# Minibinder design against an SRPBCC family protein

The target was an SRPBCC family protein from the Terrabacteria group.

Target sequence: MHFVQGHVIERRVSEVFAFISDPENLPRWNYYVIGCLKLDASPARVGSTYRLVRKSDTRVFSVTEFKQDSRLVIRFRAPTPPLEIRFTLESTGSGTRLTDEWELRGIAGLVAGFATAPIKRAVGQNLGKLKELLETGRTQLQDGRVERYVSGV

Starting binder sequence: MLTDRQLGRELLAFAFERTRNGDPNAFADLLFGPDFDDEFAEHRGADLSQDDIDAALQALYEAGDDEDGDAEYDPDDPEALAKLQDVIDALD

Nothing was measured in the lab: all structures and outcomes here came from a predictive model.

## Helices 2, 4 and 5

The first candidate carried L30V, in binder helix 2, and its predicted affinity fell sharply from that of the starting design. Leu30 had only grazed target Val111, yet with valine the model found no reliable binding mode. So light a contact does not explain the loss. Valine is shorter and less comfortable in a helix, so it may have disturbed the binder's own packing.

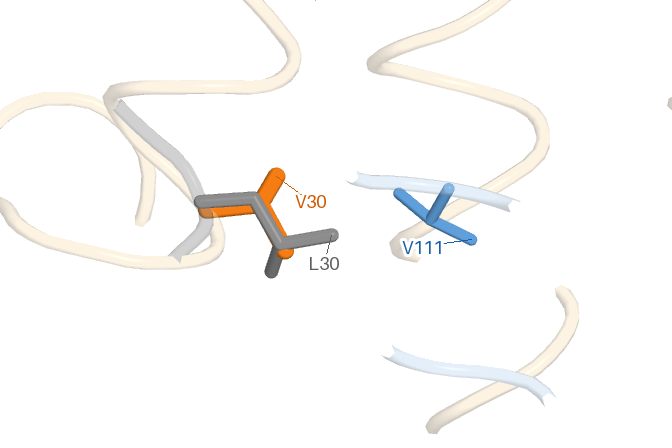
L30V beside target Val111, with the old side chain in gray, the new one in orange and the target in blue. Only one of the repeated predictions is pictured each time, with dashes for its possible hydrogen bonds; the text follows the consensus of the predictions, so the two can differ.

L84Y, in helix 5, made a far poorer predicted binder than the starting design, which remained the current lead. Leu84 had rested against Leu110 and Phe114, on one face of a target helix. The tyrosine version could not be placed with confidence, perhaps because a long, rigid ring with a polar tip did not fit where the leucine had.

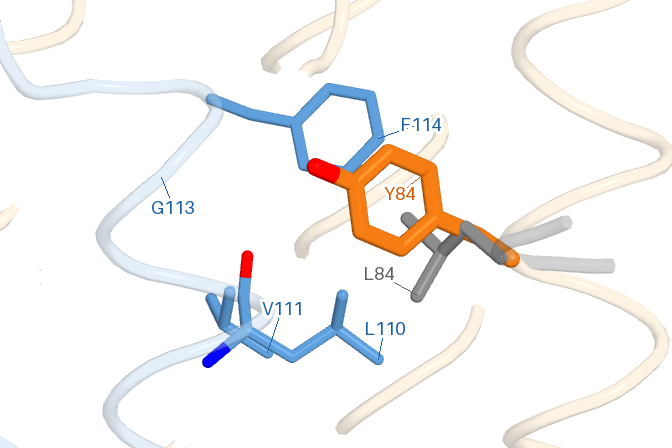
L84Y laid onto the earlier design's pose, with target Leu110, Val111, Gly113 and Phe114.

At the same position, L84N also underperformed badly in silico. Asparagine is close to leucine in size, but it offered a polar amide to the greasy Leu110 and Phe114, and no dependable complex emerged. Together, the two replacements suggested that this site needed both moderate size and nonpolar character.

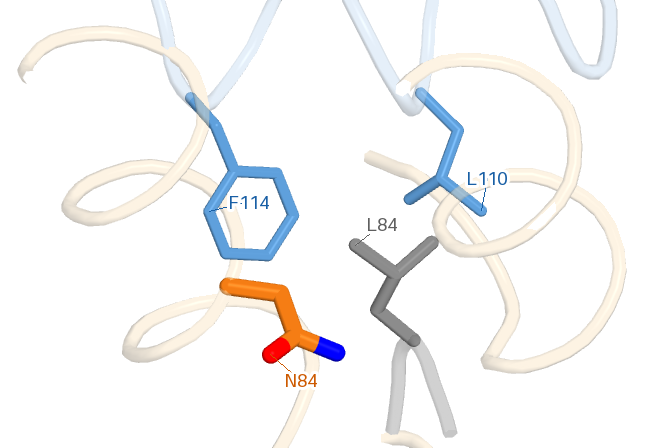
L84N laid onto the earlier design's pose, with target Leu110 and Phe114.

With L60K in helix 4, the binder was much less likely to bind, by the model. Leu60 had packed against Ile107, in the loop leading into that same target helix, whereas the lysine candidate had no well-defined position on the target. A charge is costly to bury against a hydrophobic side chain, which may account for the result.

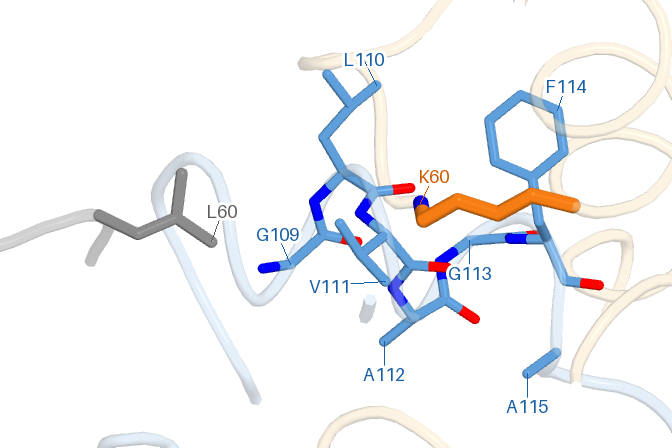
L60K laid onto the earlier design's pose, with the target stretch from Gly109 to Ala115.

## Helix 2 and the loop after it

G33K, in the loop following helix 2, lowered predicted affinity. Gly33 had lain at the edge of contact with target Arg54 and Ser56, and the model was unsure how the lysine version would dock. The new positive charge may have been repelled by Arg54, or the loop may have needed a backbone shape that glycine adopts more easily.

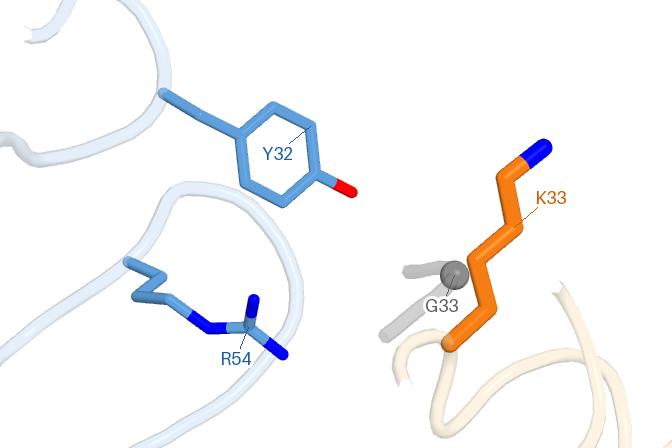
G33K with target Tyr32 and Arg54.

The replacement L31F, in helix 2, gave a much poorer predicted binder. Leu31 had nestled among target Pro81, Ala108, Val111 and Ala112 while its backbone formed a hydrogen bond with Arg59. Phenylalanine kept the hydrophobic character but left the complex unresolved. The likely problem was shape, with a broad, flat ring crowding a space that had accommodated leucine.

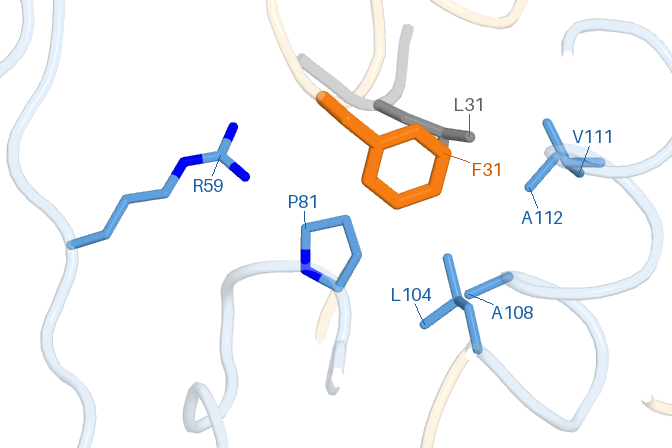
L31F laid onto the earlier design's pose, with target Arg59, Pro81, Leu104, Ala108, Val111 and Ala112.

Back in the loop, P34F underperformed the current lead in silico. Pro34 had sat against target Tyr32 and Ser56. Although phenylalanine can in principle stack with tyrosine, no trustworthy arrangement was found. Proline restricts the backbone, and losing that restraint may have cost more than an aromatic ring could offer.

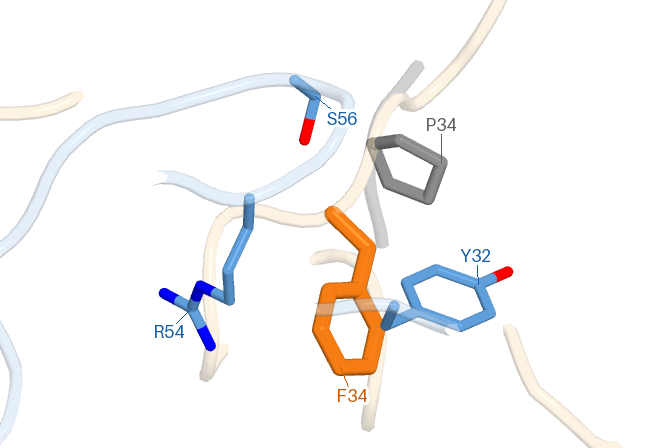
P34F with target Tyr32, Arg54 and Ser56.

Predicted affinity also fell with F32D, at the end of helix 2. Binder Phe32 had packed on target Ile119 and made a backbone hydrogen bond to Arg54. Aspartate might seem a natural partner for that arginine, but the model could not settle on a bound structure. The hydrogen bond had not called for an acidic side chain, and removing the ring probably sacrificed useful hydrophobic packing.

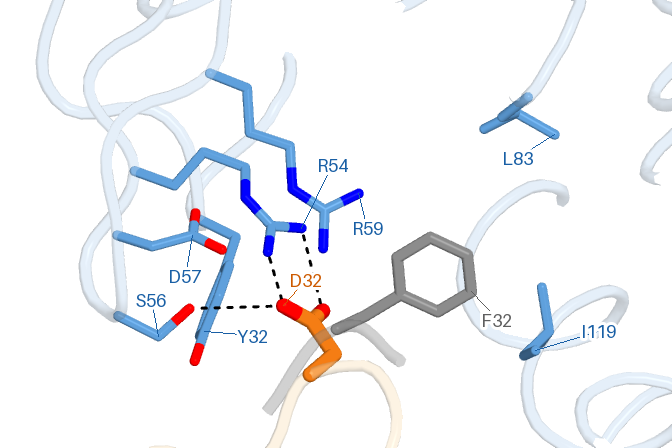
F32D with nearby target residues, including Tyr32, Arg54, Arg59, Leu83 and Ile119.

## Helix 4, the long loop and helix 1

Y61M, in helix 4, left the binder far less likely to bind, by the model. Tyr61 had lain across target Thr80, Pro81 and Ala108, and with methionine the docking became uncertain. Aromatic rings pack well against proline, and a slender, flexible side chain may have been unable to cover the same surface.

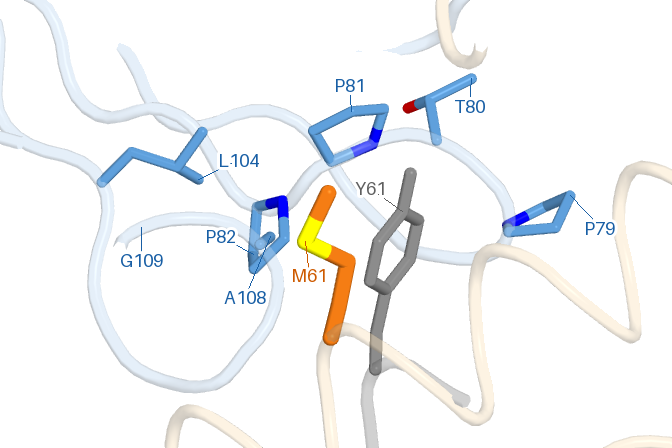
Y61M laid onto the earlier design's pose, with target residues including Thr80, Pro81 and Ala108.

In the long loop between helices 4 and 5, D68L brought a steep drop in predicted affinity. Asp68 had only brushed target Leu110. A leucine might have been expected to pair with that residue, but the candidate yielded no reliable complex. The contacts offered little explanation, though aspartate often helps to shape loops and may have done so here.

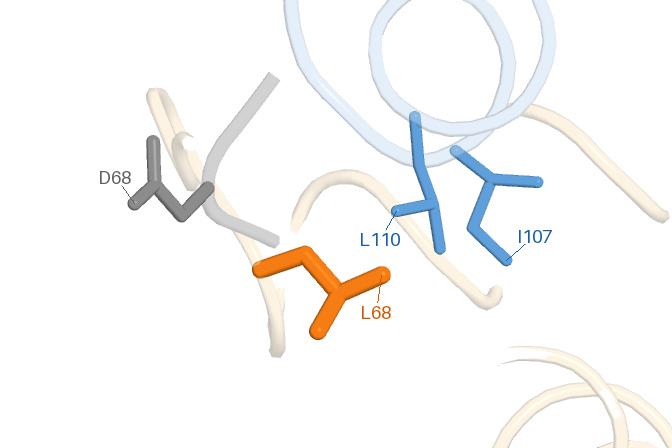
D68L laid onto the earlier design's pose, with target Ile107 and Leu110.

The candidate with T19L, in helix 1, was a better predicted binder. Thr19 had made no steady contact with the target, whereas Leu19 reached Phe114, joining the binder residues already gathered around that ring. Helix 2 also changed its contacts: Phe27 gained target Ala115, and Ala28 gained Pro118 and Ile119. In exchange, binder Leu31 lost its backbone hydrogen bond to Arg59 and its packing on Ala112, and Gln58 left target Ala78.

The longer, nonpolar side chain plausibly helped by covering more of Phe114 and letting helix 2 settle along the target helix. T19L was carried forward in the new current lead.

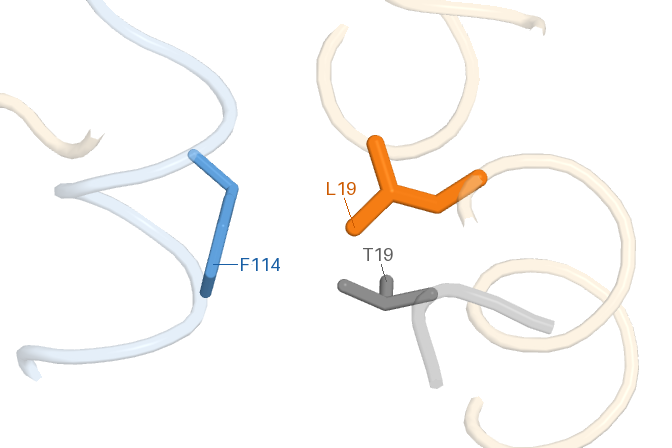
T19L with target Phe114.

Y61I, made on that background, underperformed by a wide margin in silico. In the current lead, Tyr61 had packed on target Pro81 and Ile107, and the isoleucine version could not be docked convincingly. As with methionine, being hydrophobic was not enough, which suggested that the position depended on tyrosine's reach or flat ring. A role for its hydroxyl could not be excluded.

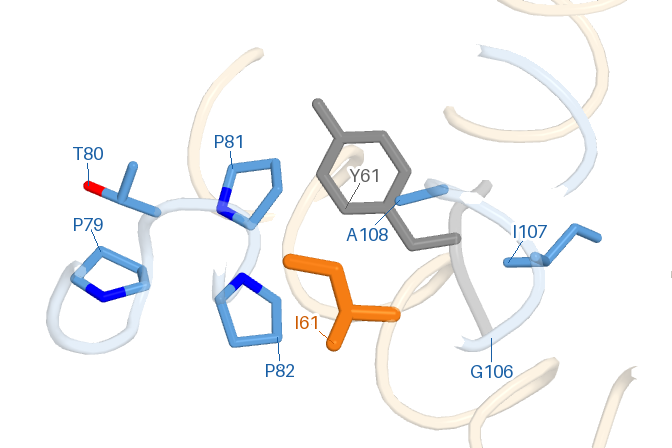
Y61I with target residues including Thr80, Pro81, Gly106, Ile107 and Ala108.

## The long loop and helix 3

With G69E in the long loop, predicted affinity rose. In the current lead, Gly69 had made only glancing contact with target Met1, Gly109 and Ala112. Glu69 formed a backbone-to-backbone hydrogen bond with Met1, packed against Arg105 and hydrogen-bonded to the backbone of Gly106.

Nearby, binder Asp65 gained packing on Ala108 and traded its backbone-to-backbone hydrogen bond with Gly109 for one from its side chain. Glu67 also came to rest on Gly109, while Phe32 lost contact with target Trp102. Glutamate may have anchored a flexible loop by giving it a side chain that could accept a backbone hydrogen bond, in a spot beside a positive arginine. G69E joined T19L in the current lead.

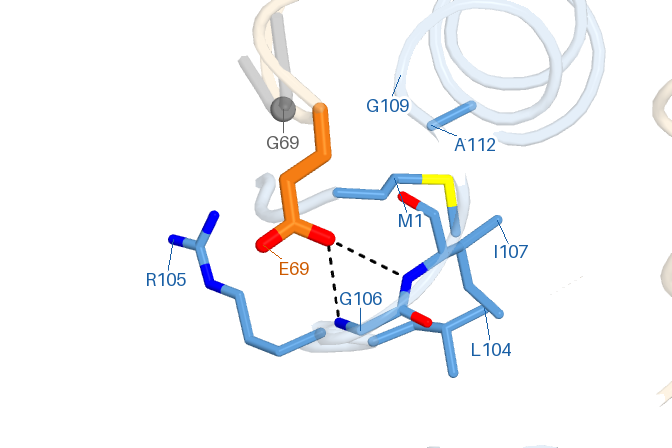
G69E with target residues including Met1, Arg105, Gly106, Gly109 and Ala112.

Further along the loop, E72D produced a far poorer predicted binder. Glu72 had packed on target Thr116 and formed a salt bridge with Lys120. Asp72 lost the bridge and only skimmed Gly113 and Thr116. Elsewhere, binder Asp65 lost its packing on Ala108 and its hydrogen bond to Gly109, and Pro34 parted from Arg54. The charge was unchanged, so the likely cause was length: aspartate is one methylene shorter and apparently could not reach the lysine.

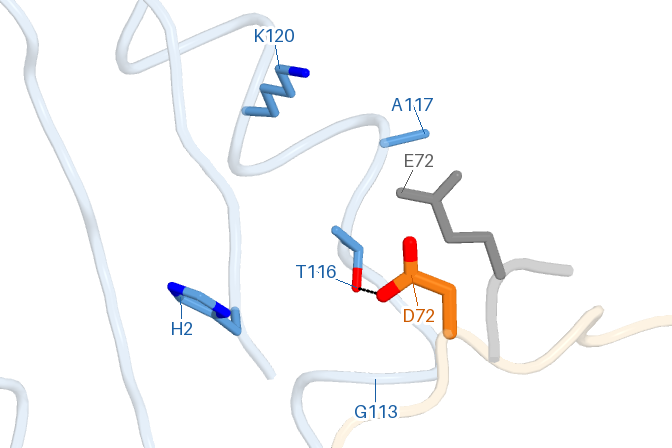
E72D with target His2, Gly113, Thr116, Ala117 and Lys120.

R44M, in helix 3, outperformed the current lead in silico. Neither Arg44 nor Met44 made steady contact with the target. The gains appeared elsewhere, with binder Phe32 packing again on Trp102, Tyr61 on Gly106 and Leu84 on Leu110. Methionine may have altered the binder's internal packing in a way that positioned these residues better, but the contacts did not establish a mechanism. The replacement was kept.

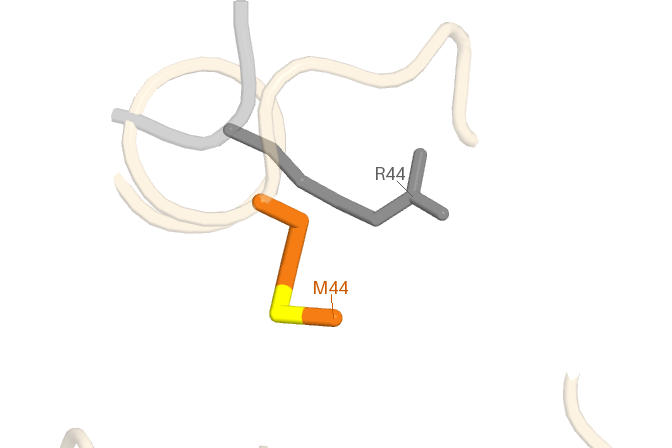
R44M, with no target residue close enough to be drawn.

## What the target wants

The best design overall combined T19L, G69E and R44M. It was a far better predicted binder than the starting design, and its interface was modelled with confidence.

Final binder sequence: MLTDRQLGRELLAFAFERLRNGDPNAFADLLFGPDFDDEFAEHMGADLSQDDIDAALQALYEAGDDEDEDAEYDPDDPEALAKLQDVIDALD

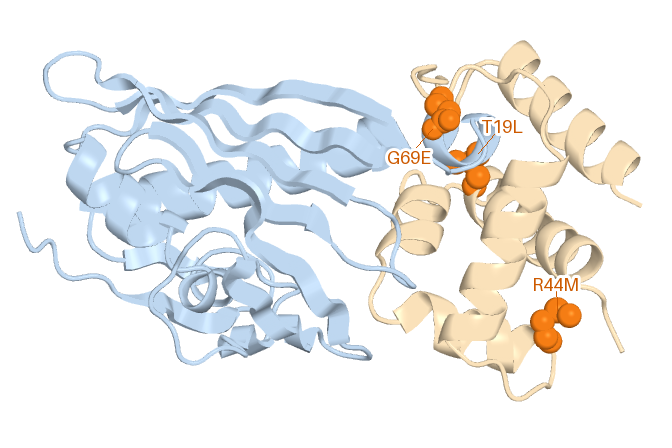
The final complex, with the target in pale blue, the binder in pale orange and the side chains that differ from the start as orange spheres.

The predictions favored hydrophobic coverage of the target helix from Gly109 to Arg121 and the loop before it. Target Phe114 was the center, surrounded by binder Leu19, Phe27, Tyr73, Ala80, Leu81 and Leu84. Leucine was preferred to threonine at binder position 19, to tyrosine or asparagine at 84, and to phenylalanine at 31, which finally packed on Ile107 and Val111. Aromatic residues were favored at 61, against Gly106 and Ile107, and at 32, among Pro81, Leu83, Trp102, Leu104 and Ile119.

Around this core, the model favored long acidic side chains in the binder's long loop: Glu72 to reach target Lys120, and Glu69 to meet Arg105 and the Gly106 backbone. The final design also had a salt bridge from Asp70 to Arg105 and a hydrogen bond from Asn25 to Arg121, though neither binder position was varied.

The predictions argued against putting charges on hydrophobic contacts, enlarging the leucines at 31 and 84, or shortening Glu72. They also favored keeping binder Leu30, Gly33, Pro34 and Asp68 over the alternatives tried, and methionine over arginine at 44, so even positions with little or no target contact mattered to predicted binding.